# Antibody side chains at the surface of an acyl carrier protein

The target is an acyl carrier protein from Streptomyces.

Target sequence: MPGTTGQRTESRQAALQDWLTTEIAQLLGTEPQDIDRSAAFGEYGLESISGLTLAAAIEDHLGIEVDPTVVWDHPSIDALATHLIEAQAATS

Starting antibody Fv, numbered sequentially along each chain: VH: QVQLVQSGAEVKKPGASVKVSCKASGYTFTKRSIHWVRQAPGQGLEWMGRIRLYINETKYAPRLQDRVTMTRDTSTSTVYMELSSLRSEDTAVYYCARRDYSGLGYWGQGTTVTVSS VL: DVVMTQSPLSLPVTLGQPASISCKSSQSLVNEFGEELLNWFQQRPGQSPRRLIYEASKRVSGVPDRFSGSGSGTDFTLKISRVEAEDVGVYYCMQQDQAPLTFGQGTRLEIK

Predicted complex (target, then binder):
């Protein structure tokens, strides 16, 4: 169903995916264009400590609190972005 | 149920230090940040800083960063805030508060610190 | 630092009448989700602050429905539809968009 609300959600998701891609590229020492957003973080070697660092960066970027395990529970950029958007909607 | 229980009132002289404790219960201690907020008599609320417990990371208000230290003891589920080089203007009630998804949802009872010569 | 400015600073109200408190921020408080990272707190005499409203307009569970929040961007309002005696206290807005977290100066609500 098309609508202003639906397009805002997709725009927020795309922006969040872009931001996550940049953060993960920095953590890995690589370029954002080299990151496969659908691949599991383990496939390109994101370590456990980097996952906690990413969770902290998410909290700072969005001004929210997340479960520290969120990166492992939703282990790709696409899955994590979807979860963060869905979790925000569920807290109302 | 979430509780934050703080240590008792303190009276200090200028130049001393104070260390206030905040014991958390009712949730997984390391999953949430603890913030400290103070309130001078008759004044508003001032954010002092926070400790992110799962990576033991601190961020302090710039006005206080040379004098404030926040630490944790995971074995007792306790956070400490230490303020050094006390001045009379540090007289205040000091609160700890737990951050949740939507802000500072749970507050301790407050600890009165009086700095007088 | 984001400056939060409340008005009025003192608000005498007759029991049963509405009350309205304004809070303005020096910059937008919206995050990438479109959420307004603005909270309202109540502090009754001698008590710790209590969160009433989060995300500008969402009422915390257990807060009476006579409390409501509205606004977006930099301009926010807390309303009490019918003031009761238990509403006496100081009300604060707070932004959580960026550190340092900052509060408005407070609005003292009193029954006249």
């Amino acid at each position: 169903m098309p609508g202003t609300t639906g397009q805002r959600t997709e725009s927020r998701q795309a922006a969040l995916q872009d931001w996550l891609t940049t953060e993960i590229a920095q953590l890995l020492g690589t370029e954002p264009q080299d990151i496969d957003r659908s691949a599991a973080f383990g496939e390109y070697g994101l370590e456990s400590i980097s996952g906690l660092t990413l969770a902290a960066a998410i909290e700072d970027h969005l001004g929210i609190e997340v479960d520290p395990t969120v990166v492992w529970d939703h282990p790709s950029i696409d899955a994590l972005a979807t979860h963060l958007i869905e979790a925000q909607a569920a807290t109302s | 149920q979430v509780q934050l229980v703080q240590s008792g009132a303190e009276v200090k002289k200028p130049g001393a230090s104070v260390k206030v404790s905040c014991k958390a219960s009712g949730y997984t201690f390391t999953k949430r940040s603890i913030h400290w907020v103070r309130q001078a008599p008759g004044q508003g609320l001032e954010w002092m800083g926070r400790i992110r417990l799962y990576i033991n990371e601190t961020k302090y208000a710039p006005r206080l960063q040379d004098r404030v230290t926040m630490t944790r003891d995971t074995s007792t589920s306790t956070v400490y805030m230490e303020l050094s080089s006390l001045r009379s203007e540090d007289t205040a009630v000091y609160y700890c508060a737990r951050r949740d998804y939507s802000g500072l949802g749970y507050w301790g009872q407050g600890t009165t610190v009086t700095v007088s010569s | 630092d984001v400056v939060m400015t409340q008005s009025p600073l003192s608000l005498p109200v007759t029991l049963g009448q509405p009350a309205s408190i304004s809070c303005k921020s020096s910059q937008s408080l919206v995050n990438e989700f479109g959420e307004e990272l603005l909270n309202w707190f109540q502090q009754r005499p001698g008590q710790s602050p209590r969160r009433l409203i989060y995300e500008a307009s969402k009422r915390v569970s257990g807060v009476p429905d006579r409390f409501s929040g509205s606004g977006s961007g930099t301009d926010f309002t807390l309303k009490i539809s019918r003031v009761e005696a238990e509403d006496v206290g100081v009300y604060y807005c707070m932004q959580q968009d960026q550190a340092p977290l900052t509060f408005g100066q407070g609005t003292r609500l009193e029954i006249k």

All structures and changes in binding described here are computed predictions, not laboratory measurements.

## The acidic loop and the helix before it

The first candidate, H:p.Lys31His, leaves predicted affinity about the same. (H: and L: mark the antibody's heavy and light chains; target residues have no prefix.) In CDR-H1, the lysine forms a salt bridge with Asp67 and rests against Pro68. Histidine keeps only the proline contact, but neighboring H:Arg32 takes up a salt bridge with Asp67, which may offset the loss. The starting design remains the parent sequence, the best so far and the basis for the next candidate.

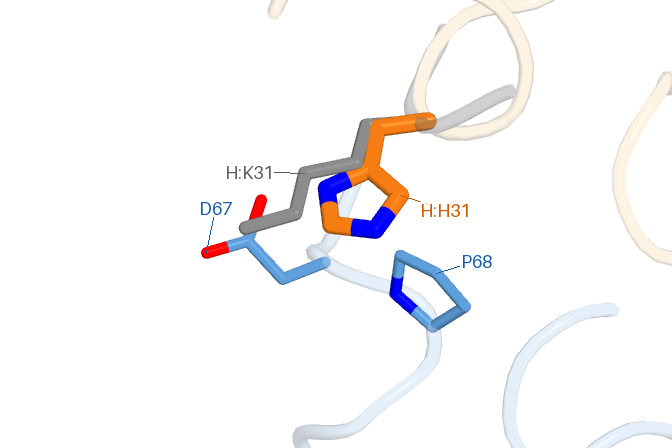
H:p.Lys31His beside Asp67 and Pro68, with the old side chain in gray, the new one in orange and target residues in blue. The close-ups each come from a single predicted structure, whose polar contacts are dashed; the text follows the consensus of the predictions, so the two can differ.

With L:p.Asp97Arg in CDR-L3, predicted affinity increases. The aspartate has no lasting contact with the target, whereas arginine forms a hydrogen bond to the backbone of His61, near the end of a helix. Arginine is longer and can donate to a backbone carbonyl, which probably accounts for the gain. The replacement enters the parent sequence.

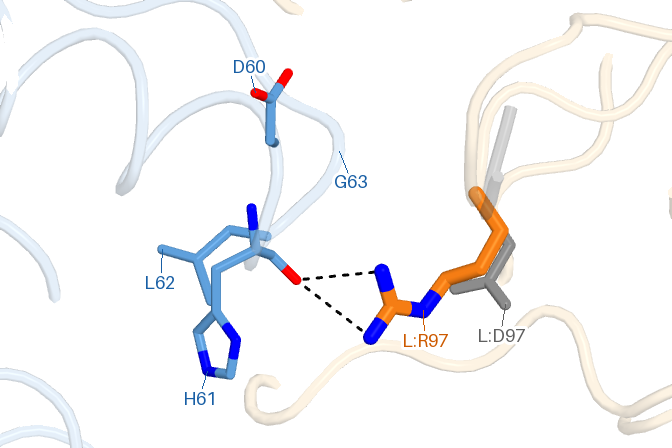
L:p.Asp97Arg with target residues Asp60, His61, Leu62 and Gly63.

The CDR-H3 replacement H:p.Arg99Ser is computed to be favorable and is carried forward. Arginine lies against Glu65 and hydrogen bonds to the Gly63 backbone; serine stays against Glu65 and bonds to it instead. In addition, H:Arg32 gains a salt bridge with Glu65, and the backbone of H:Tyr101 bonds to that residue's backbone. The smaller side chain may let this target loop settle against the heavy chain, so the benefit could lie partly with the neighbors.

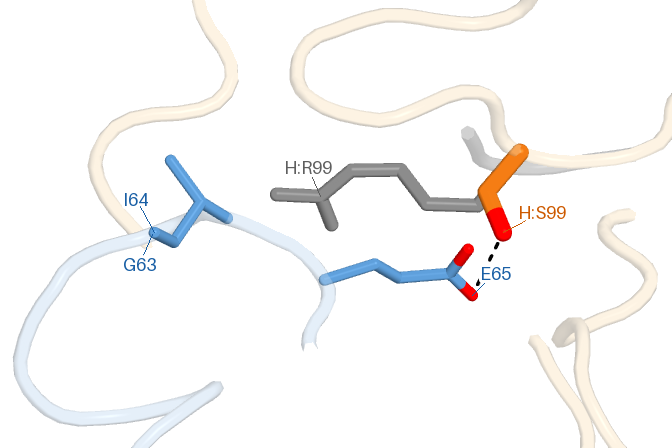
H:p.Arg99Ser with target residues Gly63, Ile64 and Glu65.

In CDR-H1, H:p.Arg32His is expected to enhance affinity. The arginine's salt bridge with Glu65 gives way to a hydrogen bond and close packing with the same residue. A compact polar ring seems to fit this glutamate better than a long, flexible cation, despite the appeal of opposite charges. Histidine joins the parent sequence.

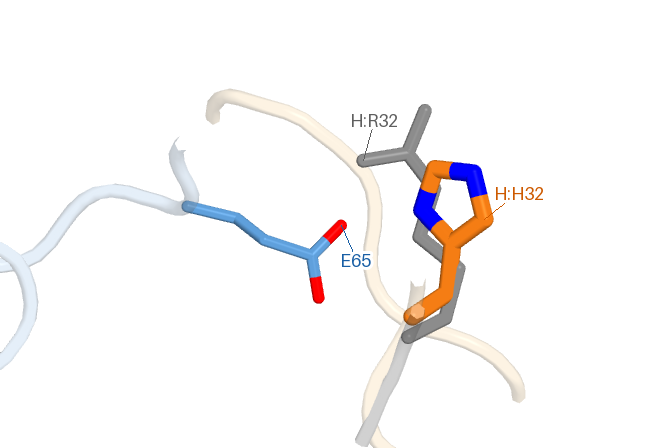
H:p.Arg32His beside the target's Glu65.

## CDR-L1 and the nonpolar patch

Predicted affinity increases with L:p.Phe33Leu, which is also retained. Phenylalanine sits among Leu16, Leu62, Leu84, Ile85 and Gln88, a largely nonpolar patch formed by the target's helices. Leucine keeps these contacts except for Leu16, and its backbone still bonds to Arg12. Elsewhere, L:Lys58 loses a hydrogen bond to Ser92. Leucine may suit the shape of the patch better, but the contacts alone do not explain the improvement.

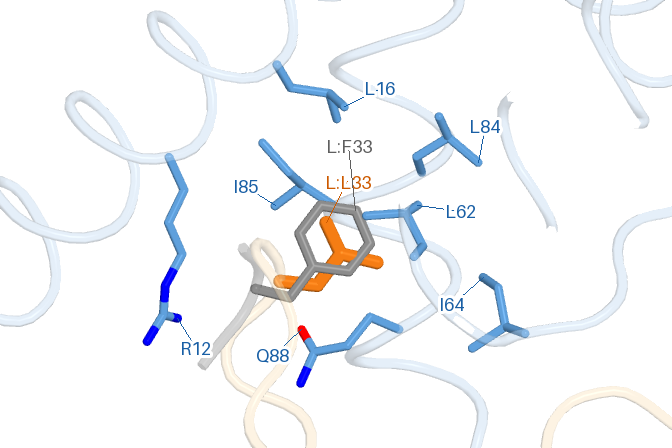
L:p.Phe33Leu among target residues Arg12, Leu16, Leu62, Leu84, Ile85 and Gln88.

The nearby replacement L:p.Asn31Val is computed to be strongly unfavorable. Asparagine lies against Leu62 and hydrogen bonds to its backbone, while valine, lacking a polar side chain, only grazes it. L:Leu33 also loses contact with Ile85, and L:Arg97 loses its bond to His61. A new hydrogen bond from L:Glu35 to Gln88 evidently does not compensate. The amide probably helps position the surrounding light-chain loops, and the parent sequence keeps it.

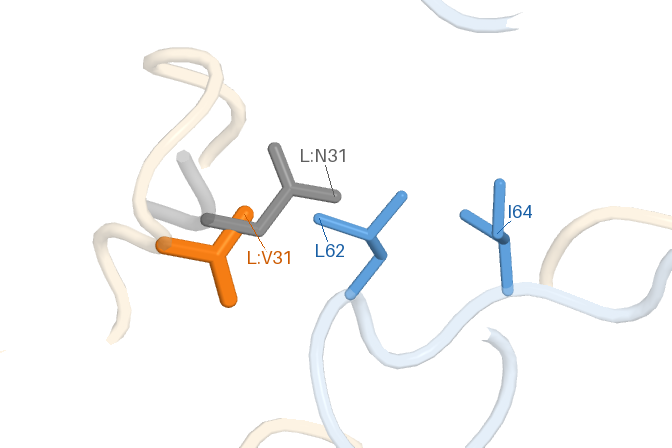
L:p.Asn31Val with target residues Leu62 and Ile64.

## Near Pro68 and the target's terminal helices

The candidate H:p.Thr30Leu is computed to be neutral. Threonine and leucine alike make only glancing contact with Pro68 from this CDR-H1 position. Added nonpolar bulk helps mainly when it covers a matching surface, and here it appears to find none. Threonine stays.

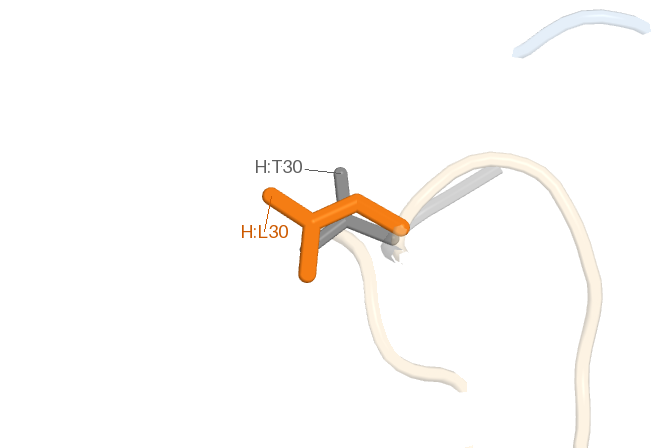
Close-up of H:p.Thr30Leu, with no target residue near enough to be drawn.

Predicted affinity holds steady with L:p.Glu35Ile in CDR-L1, so the replacement is not adopted. Isoleucine leans on Gln88 as glutamate does, while L:Glu32 shifts its packing from Ala15 to His61. The contact with Gln88 apparently does not depend on a negative charge.

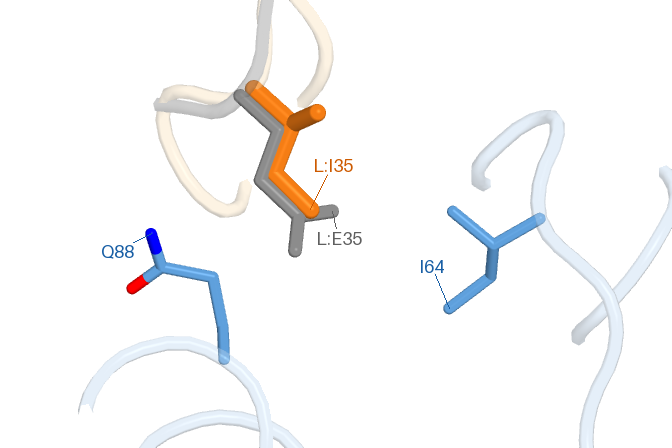
L:p.Glu35Ile beside target residues Ile64 and Gln88.

In CDR-L2, L:p.Lys58Ser is expected to have little effect on affinity. Lysine reaches Ser92, the last residue of the target sequence, whereas the shorter serine makes no persistent contact. Chain ends are often mobile, which may be why touching this one matters so little. The parent sequence is unchanged.

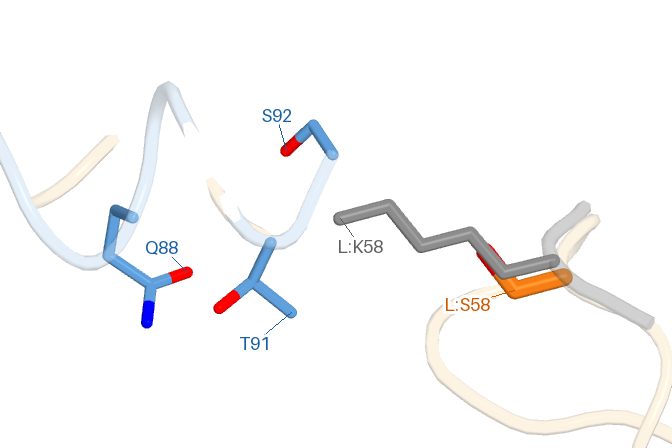
L:p.Lys58Ser with target residues Gln88, Thr91 and Ser92.

The CDR-L1 replacement L:p.Glu32Ile is computed to be neither favorable nor unfavorable. Glutamate touches Ala15 and hydrogen bonds to His61. Isoleucine gives up that bond and nestles against Ala15, Leu16 and Leu62, while the backbone of L:Leu33 gains a bond to Gln88. The gains and the loss plausibly balance, and glutamate is retained.

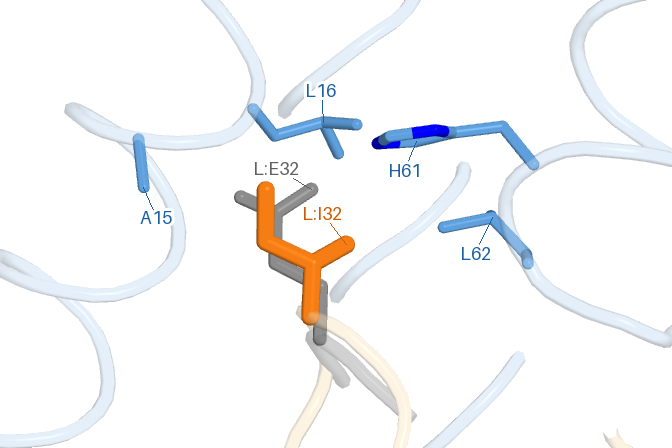
L:p.Glu32Ile among target residues Ala15, Leu16, His61 and Leu62.

## From Asp60 to Ile64

For H:p.Arg50Lys in CDR-H2, predicted affinity is essentially unchanged. Lysine preserves the arginine's salt bridge with Asp60, and H:Lys59 now pairs with that aspartate too. Either cation seems adequate, with no evident advantage from recruiting another to the same carboxylate. The parent sequence keeps arginine.

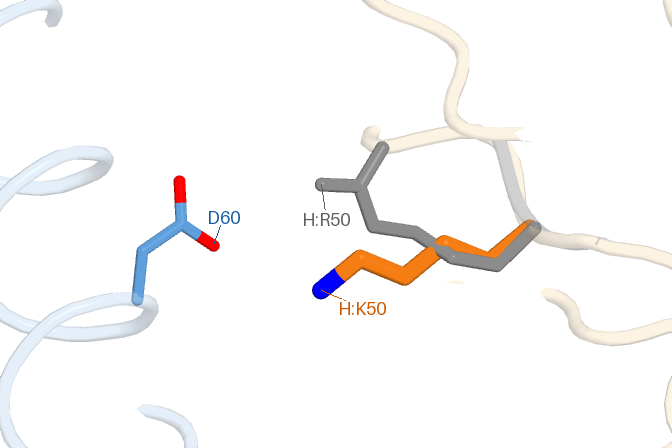
H:p.Arg50Lys beside the target's Asp60.

Back in CDR-L1, L:p.Glu35Asn is computed to be neutral and is set aside. Glutamate's packing against Gln88 dwindles to a light touch of asparagine on Ile64 and Gln88. Acidic, nonpolar and amide side chains perform alike here, suggesting that this position contributes little.

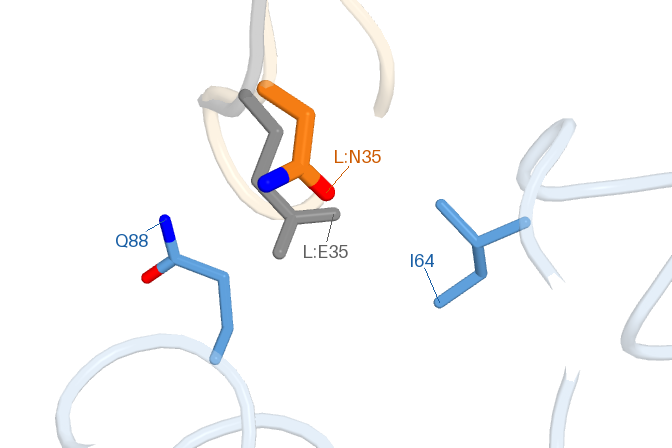
L:p.Glu35Asn with target residues Ile64 and Gln88.

Shortening a side chain with L:p.Glu32Asp is expected neither to enhance nor to reduce affinity. Aspartate retains the hydrogen bond to His61 but loses the contact with Ala15. Together with the isoleucine result, this suggests that the site accepts either polar bonding or nonpolar packing. Glutamate remains in place.

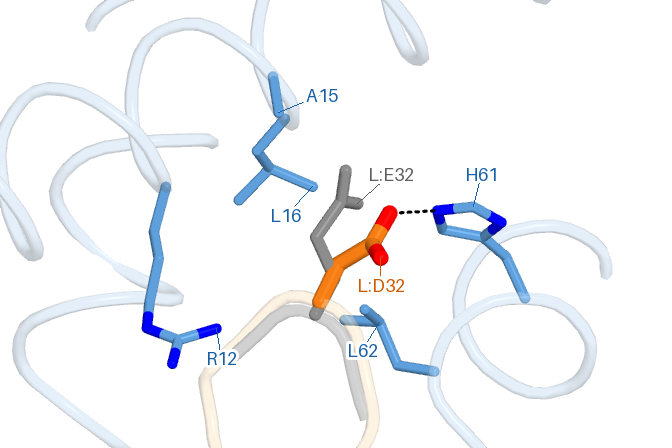
L:p.Glu32Asp among target residues Arg12, Ala15, Leu16, His61 and Leu62.

Predicted affinity stays level with L:p.Arg97Phe in CDR-L3, and arginine is kept. Phenylalanine loses the hydrogen bond to the His61 backbone and merely brushes Gly63. This qualifies the earlier reading of L:p.Asp97Arg, since the bond appears dispensable. What arginine and phenylalanine share is the absence of a negative charge, so removing aspartate near an acidic surface that includes Asp60 may be the better explanation.

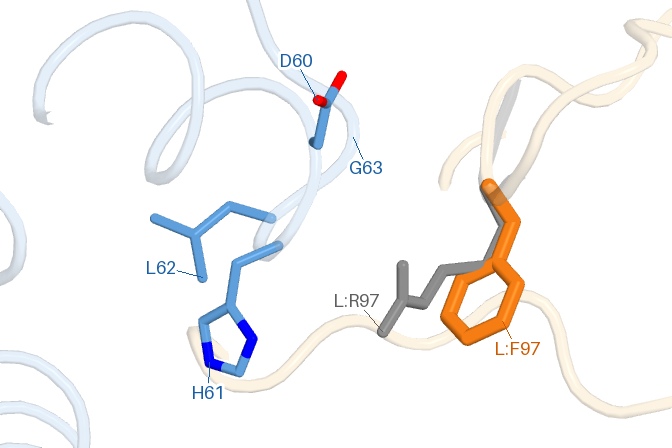
L:p.Arg97Phe with target residues Asp60, His61, Leu62 and Gly63.

## The Asp67 and Ser92 contacts

The CDR-H1 candidate H:p.Lys31Ser is computed to be neutral. Serine maintains contact with Pro68 but gives up the salt bridge to Asp67, and the backbone bond between H:Tyr101 and Glu65 also disappears. As with histidine, losing the lysine has no clear cost, perhaps because water competes effectively for these charges. The parent sequence stands.

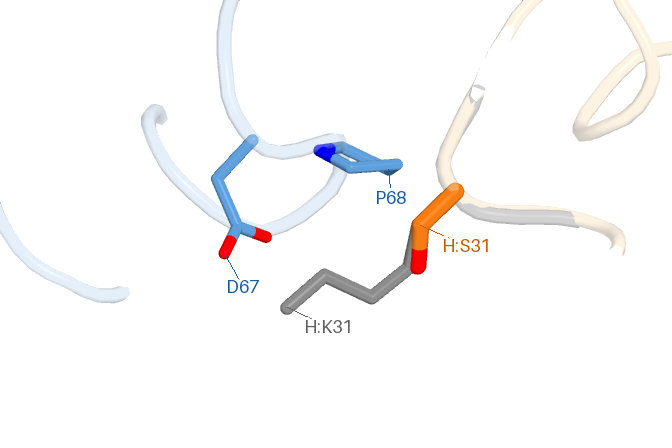
H:p.Lys31Ser beside target residues Asp67 and Pro68.

With L:p.Lys58Gln in CDR-L2, no appreciable change in affinity is expected. Glutamine loses the lysine's contact with Ser92 and finds no stable substitute. The result agrees with the serine candidate and strengthens the inference that this contact is optional. Lysine stays.

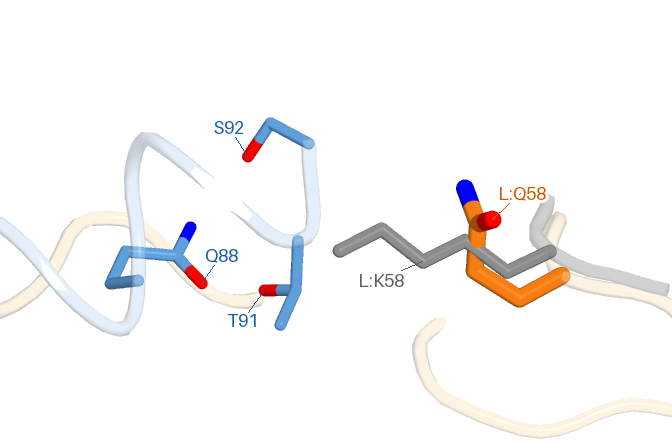
L:p.Lys58Gln with target residues Gln88, Thr91 and Ser92.

## CDR-H3 and CDR-H2 against the target

In CDR-H3, H:p.Tyr101Arg leaves predicted affinity much as it is and is not carried forward. Both side chains rest on Ile64, arginine presumably through its aliphatic stem. The backbone bond to Glu65 is lost, while L:Leu37 gains contact with Ile64. An aromatic ring does not appear necessary for covering this residue.

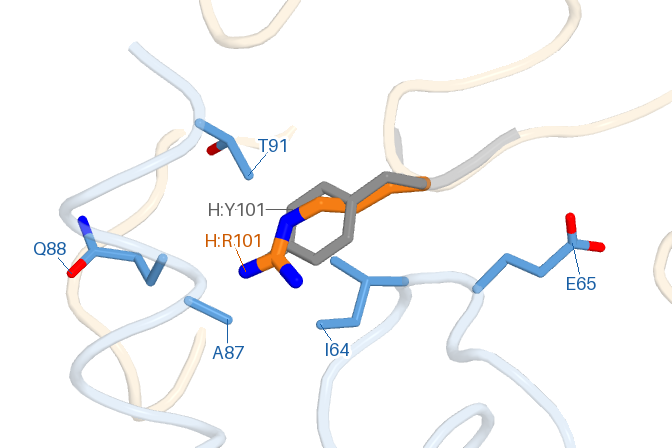
H:p.Tyr101Arg with target residues Ile64, Glu65, Ala87, Gln88 and Thr91.

With H:p.Arg52Asn in CDR-H2, predicted affinity decreases sharply. Arginine lies across Ala56 and forms salt bridges with Glu59 and Asp60; the short, neutral asparagine scarcely reaches Glu59. H:Tyr54 also loses its contact with Ala55 and its bond to the Ala56 backbone, and H:Lys31 parts from Pro68. New contacts of H:Lys59 with Asp60, L:Glu32 with His61 and L:Leu37 with Ile64 do not make up the difference. Arginine's charge and reach probably hold CDR-H2 against this acidic helix, and the parent sequence retains it.

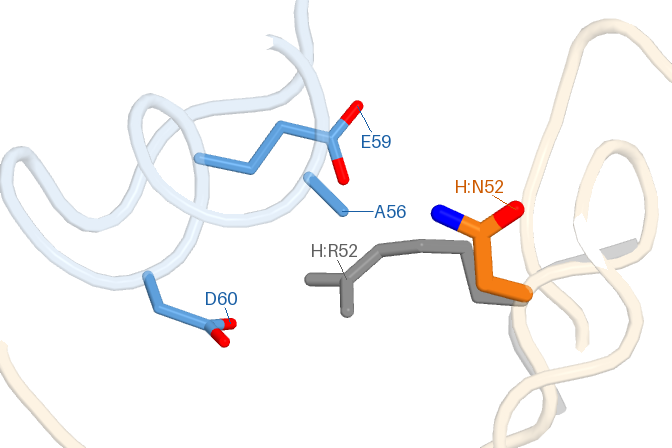
H:p.Arg52Asn with target residues Ala56, Glu59 and Asp60.

## The interface as a whole

The best design combines L:p.Asp97Arg, H:p.Arg99Ser, H:p.Arg32His and L:p.Phe33Leu. Its predicted affinity is far higher than that of the starting antibody, and its interface is modelled with confidence.

Final sequence: VH: QVQLVQSGAEVKKPGASVKVSCKASGYTFTKHSIHWVRQAPGQGLEWMGRIRLYINETKYAPRLQDRVTMTRDTSTSTVYMELSSLRSEDTAVYYCARSDYSGLGYWGQGTTVTVSS VL: DVVMTQSPLSLPVTLGQPASISCKSSQSLVNELGEELLNWFQQRPGQSPRRLIYEASKRVSGVPDRFSGSGSGTDFTLKISRVEAEDVGVYYCMQQRQAPLTFGQGTRLEIK

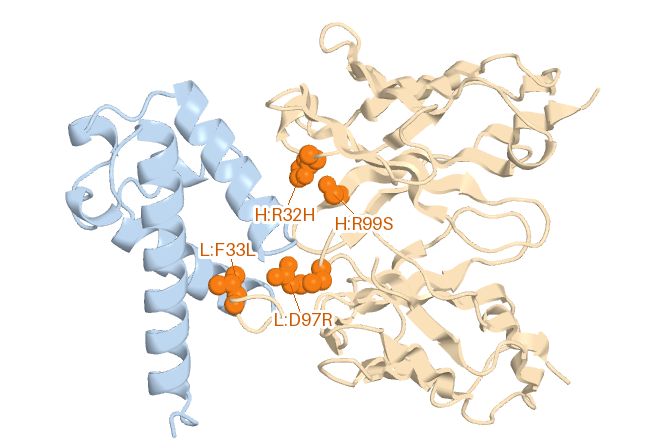
The whole final complex, with the target in pale blue, the antibody in pale orange and the side chains that differ from the start as orange spheres.

The predictions favor a binder that grips the acidic helix, its end and the loop that follows. The clearest requirements are a long cation, H:Arg52, facing Glu59 and Asp60, and a small amide, L:Asn31, bonding to the Leu62 backbone. Around Glu65, the compact polar residues H:His32 and H:Ser99 are preferred to arginines. On the nonpolar patch, aliphatic L:Leu33 is preferred to phenylalanine. H:Tyr54 also lies broadly along the acidic helix, although no candidate tests its importance.

The modelled interface accepts lysine in place of H:Arg50 and tolerates the replacements tried at H:Thr30, H:Lys31, H:Tyr101, L:Glu32, L:Glu35 and L:Lys58, without benefiting from them. The predictions favor avoiding aspartate at the position of L:Arg97 and, above all, avoiding a short neutral side chain in place of H:Arg52 or a branched nonpolar one in place of L:Asn31.